Mutating an antibody Fv against a zebrafish CobW C-terminal domain

The target was the CobW C-terminal domain of zinc-regulated GTPase metalloprotein activator 1 from Danio rerio. Its binding site combined hydrophobic and acidic helix residues with neighboring loops.

Target sequence: TITFEVPGSVSEDLLNIFIQELLWEKTFKNKAGLPMTVIRLKGILSLQQKQKKVMLQGVHELYELEETPEFWADQEPRLNRLVFIGRNLDGEILKKEFIS

Starting Fv: VH: QVQLVQSGAEVKKPGASVKVSCKASGYTFTRKVMHWVRQAPGQGLEWMGYIYAKTGDTKYNEKFRGKATMTSDTSASTAYMELSSLRSDDTAVYYCARNTSMTFVLIYWGQGTTVTVSS VL: DIVMTQSPSTLSASVGDRVTITCKASQDIGTDLAWYQQKPGKAPKLLISDASTLQSGVPSRFSGSGSGTEFTLTISSLQPDDFATYFCQQYYSLPLTFGQGTKLEIK

The predicted pose of the binder on its target:
């Protein structure tokens, strides 16, 4: 299980590219050169132009993004928390790919 | 390390076209979008659009729709931008740039390609 | 389109001065604001993203602040290397738009 947090708000379009490369194309590799295989993906995200927190849920190649009822408060720091469950995962590489 | 290397300067007559290239290295070309930005002499920066290399999908600033055509060659990790029906006010430096993974902040830039259009 | 308006257009200052450049957005963009430095003949270089987050390798004398519609870039003690033109850019929505630039001249 890999978990990390990234501050700020993310573009929904760019997030979809990342998730699809991760879940569908499987183009991310660990330090040994093995493909990372994600079985379960969970997240609470701050998306640009959205005032509500967004839930990310994925199982194998299926995923969805759905607004939750909870709003970001005015003074609440915008934050993205992701949880990856799978094989050959490297959290350092995944976080680097998410933020670079 | 990420590097964007652009084709050399061009001098063109009005009415001609020009195709600028931007070769990318140091990252997976198909995983990111590539932007093009114009800077006329002594002027500010204007976003022209982007191309998503994997699909060929493009987004254009409406100001440049019909003037600029963006394409890519994934086997060569190269993006292209073609300007048609050149006019003297197309004289500018044209940059390719890549955004960060999750935002449209333009973190990596090519060295720029000067296109001069003169009669 | 979101219009970004910078002030001043030109700023003259001496080495060691504290300088501030302002960028105003035509609508609320949260903190989706970046600052770039551009020297003559060179591509822009990213200094700050998310309104206040300093890019790796950028000197700590640079700082950014603001949210919503009003943003500032501050250089706490101007150095000779800081002679350049500075641009803000919003990335809240497409089309991406830049301020017109502020040319910083060192006396």

All structures and binding effects described here were computed, not measured. Numbering is sequential along each chain, and residues without a heavy-chain or light-chain label belong to the target. Each mutant was made from, and compared with, the best design so far, called the template.

1. Heavy-chain N99G removed a CDR-H3 side chain that grazed target L14. Computed binding went down slightly. Glycine made no lasting contact, and heavy-chain M102 lost its packing on L14, so the asparagine may have helped position the loop.

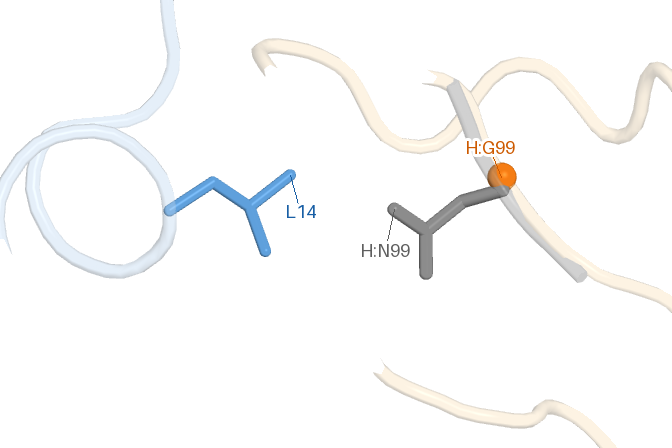
Heavy-chain N99G near target L14, with the old side chain gray, the new orange and target residues blue. Dashes in these pictures mark polar contacts in a single prediction; the text counts only contacts that most of the models share.

2. Light-chain D32H replaced a CDR-L1 aspartate that hydrogen-bonded to and packed against target Q48. It was predicted to be slightly beneficial and became the template. Histidine kept only the packing, suggesting that the hydrogen bond was dispensable, while heavy-chain K32 gained a salt bridge to E97.

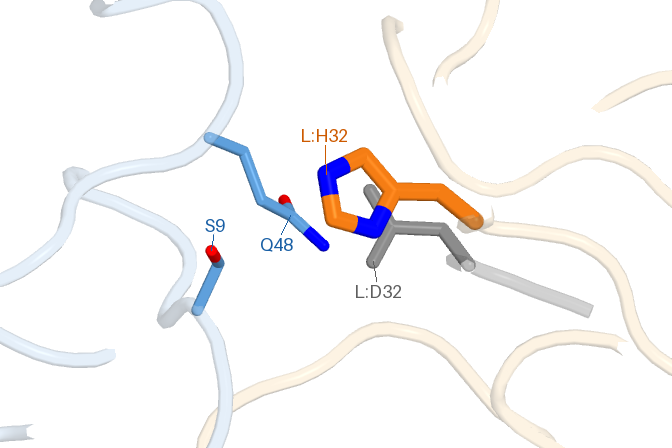
Light-chain D32H with target S9 and Q48.

3. Heavy-chain R31W, N99K and S101I came together. The arginine had contacted target E21, T27, F28 and E97, the asparagine L14, and the serine I99 and S100. The mutant was predicted to bind far worse. It could not be placed reliably on the target, leaving no contacts to explain the loss.

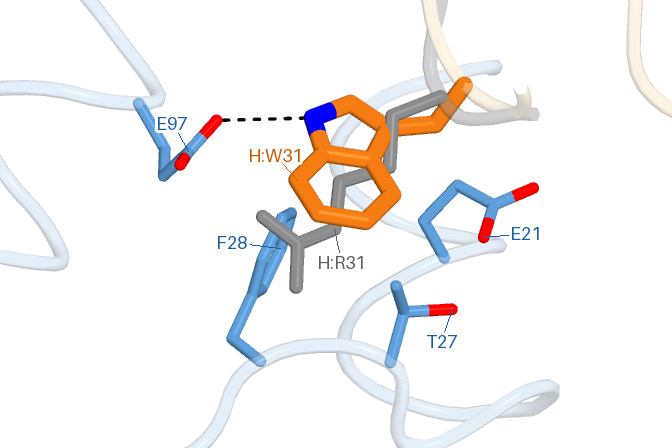
Heavy-chain R31W with target E21, T27, F28 and E97.

4. Heavy-chain R31M replaced the same arginine, alongside light-chain H32D and Y92N, whose original residues lay against target Q48 and Q49, respectively. The combination was predicted to be neutral and was not kept. Methionine retained the packing without the polar bonds to T27 and E97, aspartate still met Q48, and asparagine preserved a backbone hydrogen bond to Q49. The lost contacts may have mattered little, or opposing effects cancelled.

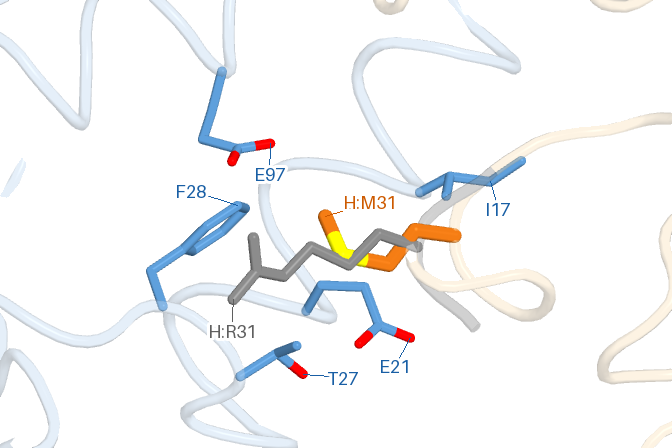
Heavy-chain R31M with target I17, E21, T27, F28 and E97.

5. Heavy-chain N99R changed the asparagine resting on target L14. The modelled interaction got much weaker. No dependable binding geometry emerged; a long, charged side chain probably fitted poorly beside this leucine.

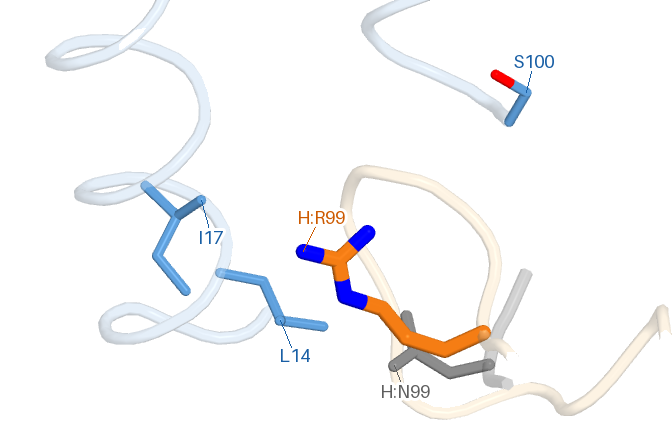
Heavy-chain N99R with target L14, I17 and S100.

6. Heavy-chain K32R exchanged a CDR-H1 lysine that formed a salt bridge with target E97 and hydrogen bonds to the E97 and S100 backbones. Computed binding went up, and the mutation was carried forward. Arginine kept the bridge and the S100 backbone bond, trading the E97 backbone bond for another to S100. Its broad guanidinium group may have spanned these partners better.

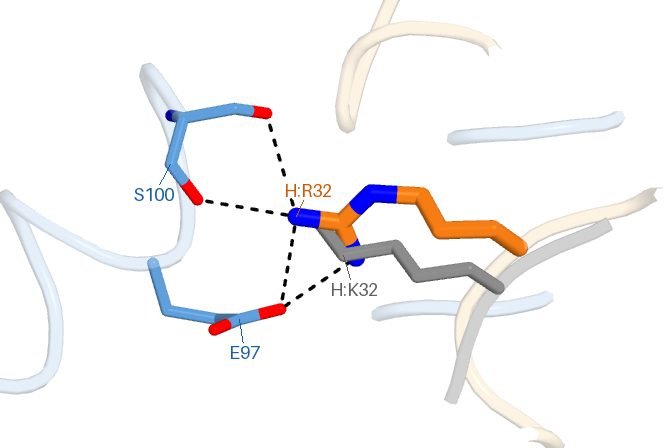
Heavy-chain K32R with target E97 and S100.

7. Light-chain H32L replaced the histidine lying against target Q48. The calculation slightly favored it, making this the template. Leucine packed on the same residue, so the contacts did not explain the gain, though a nonpolar group may have been easier to bury.

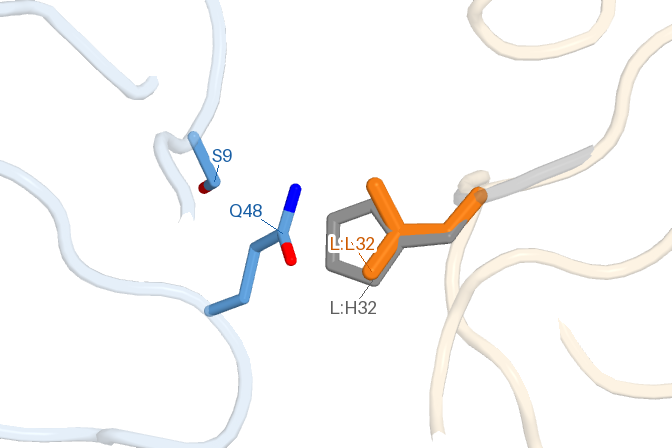
Light-chain H32L with target S9 and Q48.

8. Heavy-chain M102V shortened a CDR-H3 residue nestled among target V10, L15, F18 and F98. The mutant was predicted to bind worse. Valine kept the backbone hydrogen bond to S11 but no longer reached F18, suggesting that it filled the hydrophobic patch less well in this template.

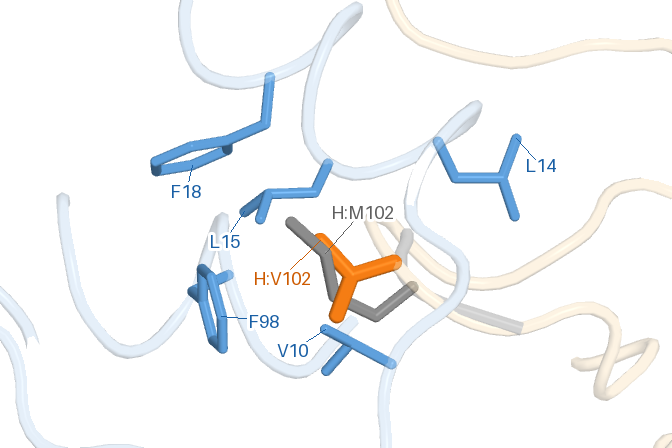
Heavy-chain M102V with target V10, L14, L15, F18 and F98.

9. Heavy-chain R32H and R98N were combined with light-chain L32Q. The first arginine had bonded to target E97 and S100, the second had brushed S100, and the leucine had touched Q48. Computed binding fell sharply. Glutamine packed on S9 and Q48, but neither heavy-chain replacement made a firm contact. Losing two positive charges, including a bridge to E97, was a plausible cause, though no mutation was isolated.

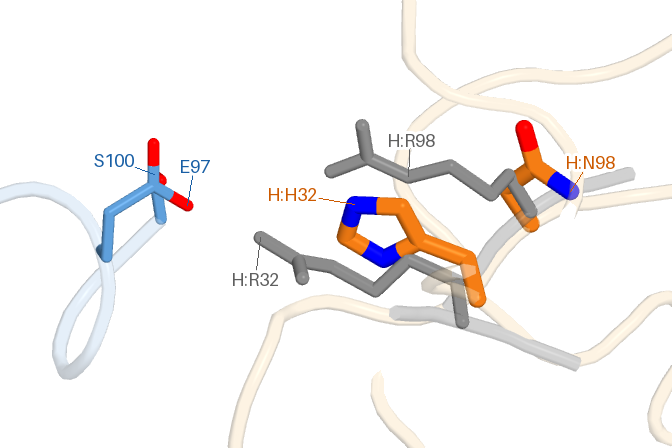
Heavy-chain R32H and R98N with target E97 and S100.

10. Heavy-chain K54R altered a CDR-H2 lysine salt-bridged to target E21 and E25. The modelled interaction got slightly stronger, and the mutation joined the template. Arginine kept both bridges and added packing on E21, which also gained a hydrogen bond from heavy-chain Y52 while losing one from heavy-chain T30. The larger cation probably covered the acidic pair better.

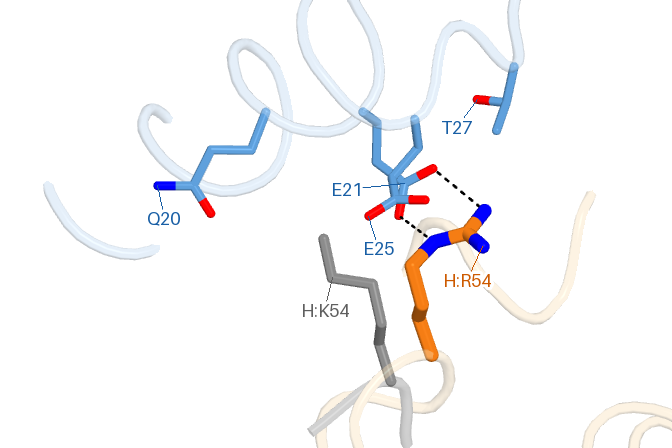
Heavy-chain K54R with target Q20, E21, E25 and T27.

11. Light-chain G30N, L32N and Y92D changed a glycine with no stable contact and the residues packed against target Q48 and Q49. The set was predicted to be deleterious. The first asparagine skimmed Q51 and R78, the second still met Q48, and aspartate exchanged packing on Q49 for an extra hydrogen bond. The polar groups may not have repaid the cost of shedding water.

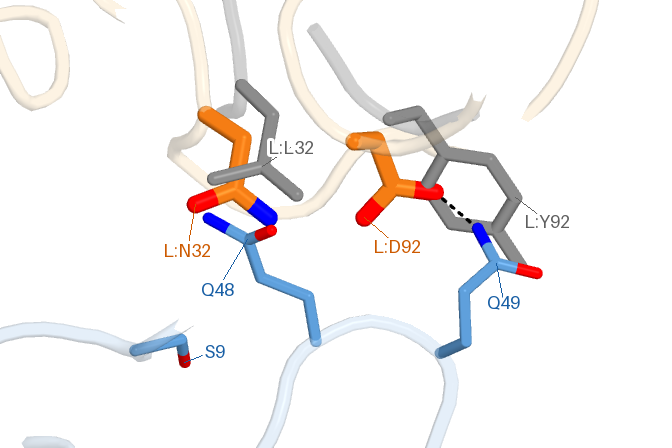
Light-chain Y92D and L32N with target S9, Q48 and Q49.

12. Heavy-chain R31L replaced the arginine that bonded to target T27 and E97 and leaned on E21 and F28. Computed binding was essentially unchanged, and the template stayed. Leucine retained only the packing on E21 and F28, again suggesting that this position did not need a charge.

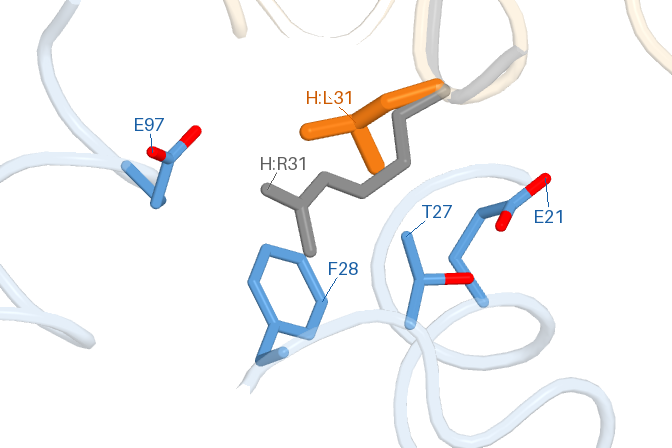
Heavy-chain R31L with target E21, T27, F28 and E97.

13. Heavy-chain R31A, S101A and M102V trimmed that arginine, a serine hydrogen-bonded to the target E97 and F98 backbones, and the methionine in the hydrophobic patch. The mutant was predicted to bind slightly better and became the template. The alanines packed on E21 and F98, respectively, and the backbone bonds to S11 and S100 survived. Valine now reached F18, unlike in mutant 8. Smaller neighbors may have let the loop settle differently, but no single mutation could be credited.

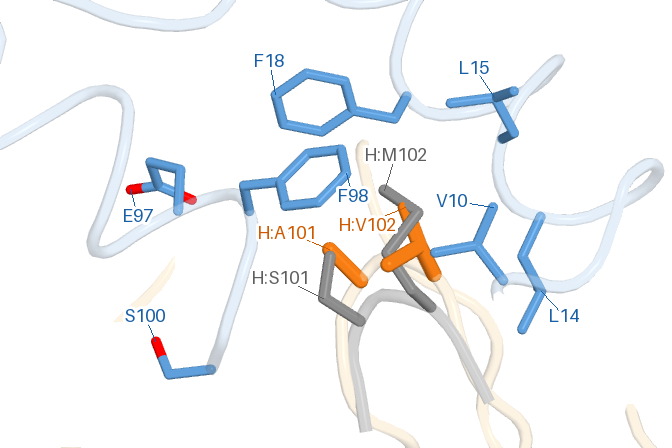
Heavy-chain M102V and S101A with target V10, L14, L15, F18, E97, F98 and S100.

14. Heavy-chain T100S removed a methyl group from a residue in marginal contact with target L14, I99 and S100. The calculation slightly disfavored it. Serine made the same faint contacts, which left the loss unexplained; threonine's branching may have steadied the loop.

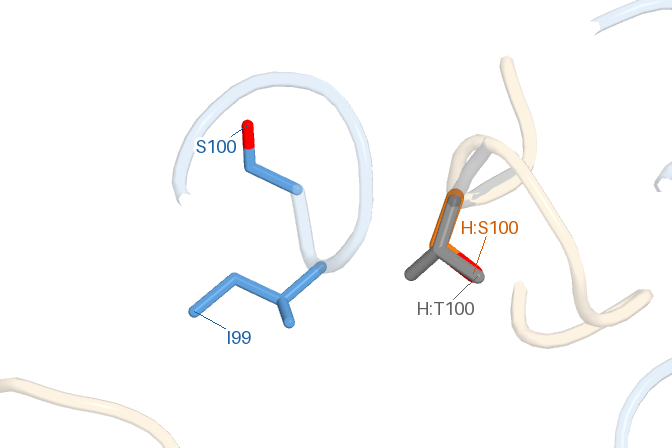
Heavy-chain T100S with target I99 and S100.

15. Heavy-chain N99V substituted the asparagine packed against target L14. It was predicted to be neutral and was not adopted. Valine only grazed L14, while heavy-chain V33 gained packing there. A similarly sized side chain apparently sufficed.

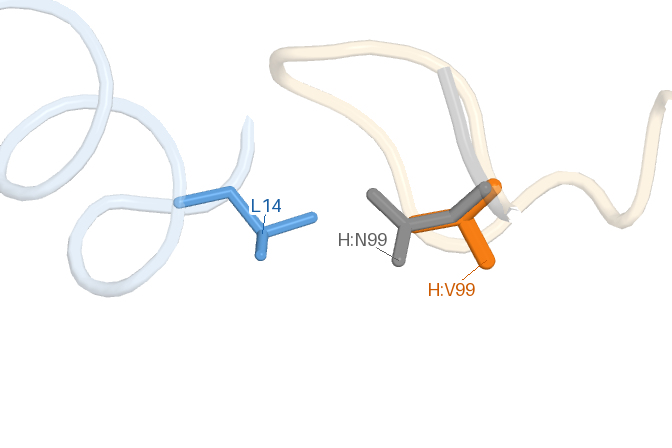
Heavy-chain N99V with target L14.

16. Heavy-chain N99F put an aromatic ring in place of the same asparagine beside target L14. Computed binding dropped steeply. Despite its size, phenylalanine hardly contacted L14. Together with the arginine result, this suggested limited room regardless of charge.

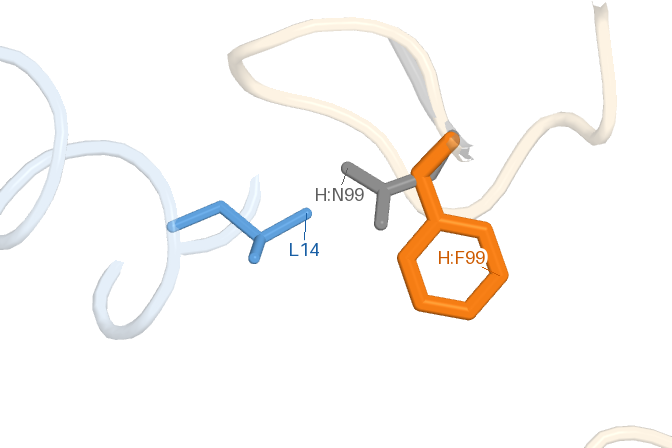
Heavy-chain N99F with target L14.

17. Heavy-chain R32S and R54Y accompanied light-chain Y92N. The first arginine had bridged to target E97, the second to E21 and E25, and the tyrosine had rested on Q49. The combination was predicted to be strongly deleterious. Serine made no persistent contact, the new tyrosine offered only a hydrogen bond to E25, and asparagine kept just the backbone bond to Q49. Losing salt bridges at both acidic sites probably contributed.

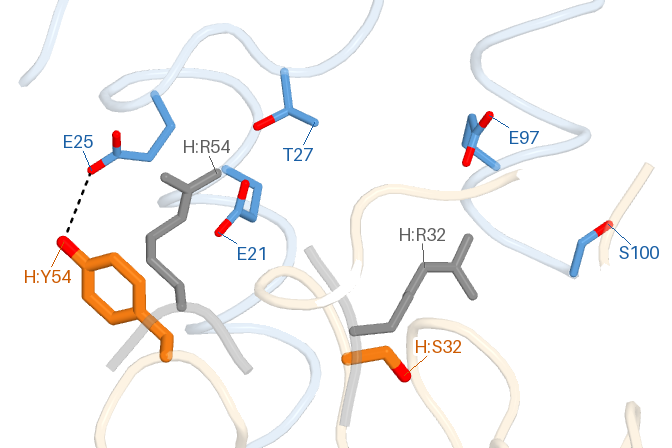
Heavy-chain R54Y and R32S with target E21, E25, T27, E97 and S100.

18. Heavy-chain R32K restored lysine where arginine bridged to target E97 and bonded to the E97 and S100 backbones. The modelled interaction was about as strong as before, and the template kept arginine. Lysine retained only the salt bridge, suggesting that charge was enough here and that arginine's advantage in mutant 6 depended on its surroundings.

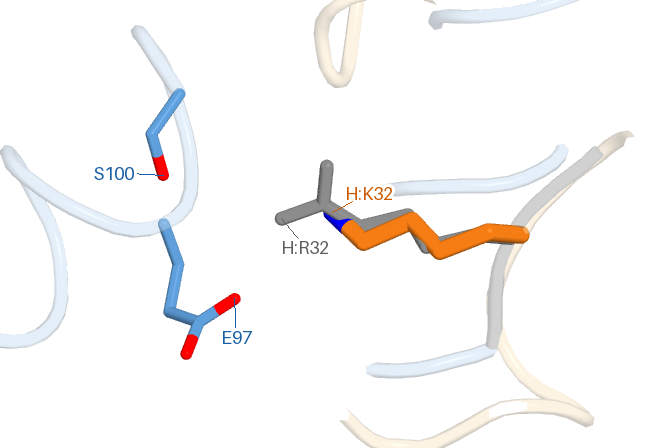
Heavy-chain R32K with target E97 and S100.

The best design was mutant 13, which was predicted to bind far better than the starting Fv. It carried heavy-chain R31A, K32R, K54R, S101A and M102V, plus light-chain D32L.

Final Fv: VH: QVQLVQSGAEVKKPGASVKVSCKASGYTFTARVMHWVRQAPGQGLEWMGYIYARTGDTKYNEKFRGKATMTSDTSASTAYMELSSLRSDDTAVYYCARNTAVTFVLIYWGQGTTVTVSS VL: DIVMTQSPSTLSASVGDRVTITCKASQDIGTLLAWYQQKPGKAPKLLISDASTLQSGVPSRFSGSGSGTEFTLTISSLQPDDFATYFCQQYYSLPLTFGQGTKLEIK

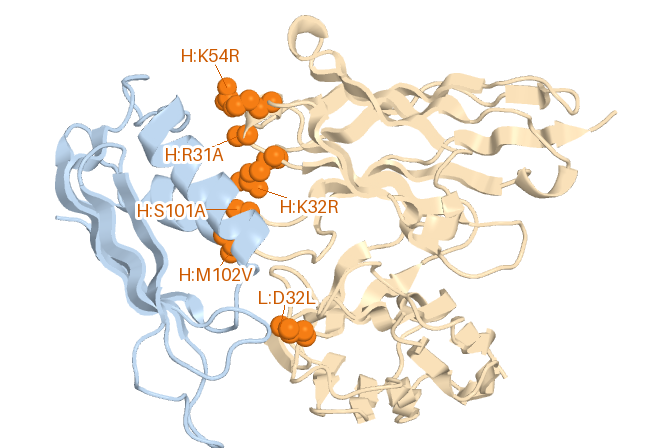
The final complex, with the target pale blue, the binder pale orange and side chains that differ from the start as orange spheres.

Overall, the predictions favored a hydrophobic CDR-H3 tip flanked by positive charges. Heavy-chain A101, V102 and F104 covered target V10, L14, L15, F18 and F98, with backbone hydrogen bonds to S11 and S100. That valine was favored only alongside alanine at heavy-chain 31 and 101. Heavy-chain 32 suited a cation facing E97, and heavy-chain 54 one facing E21 and E25, with arginine matching or exceeding lysine. Heavy-chain 31 needed no charge. Light-chain L32 and Y92 supplied packing against Q48 and Q49.

The predictions also favored a compact asparagine or valine at heavy-chain 99 and, slightly, threonine over serine at heavy-chain 100. They weighed most heavily against bulky residues at heavy-chain 99 and combinations that removed the flanking cations, and less heavily against making several light-chain positions polar at once.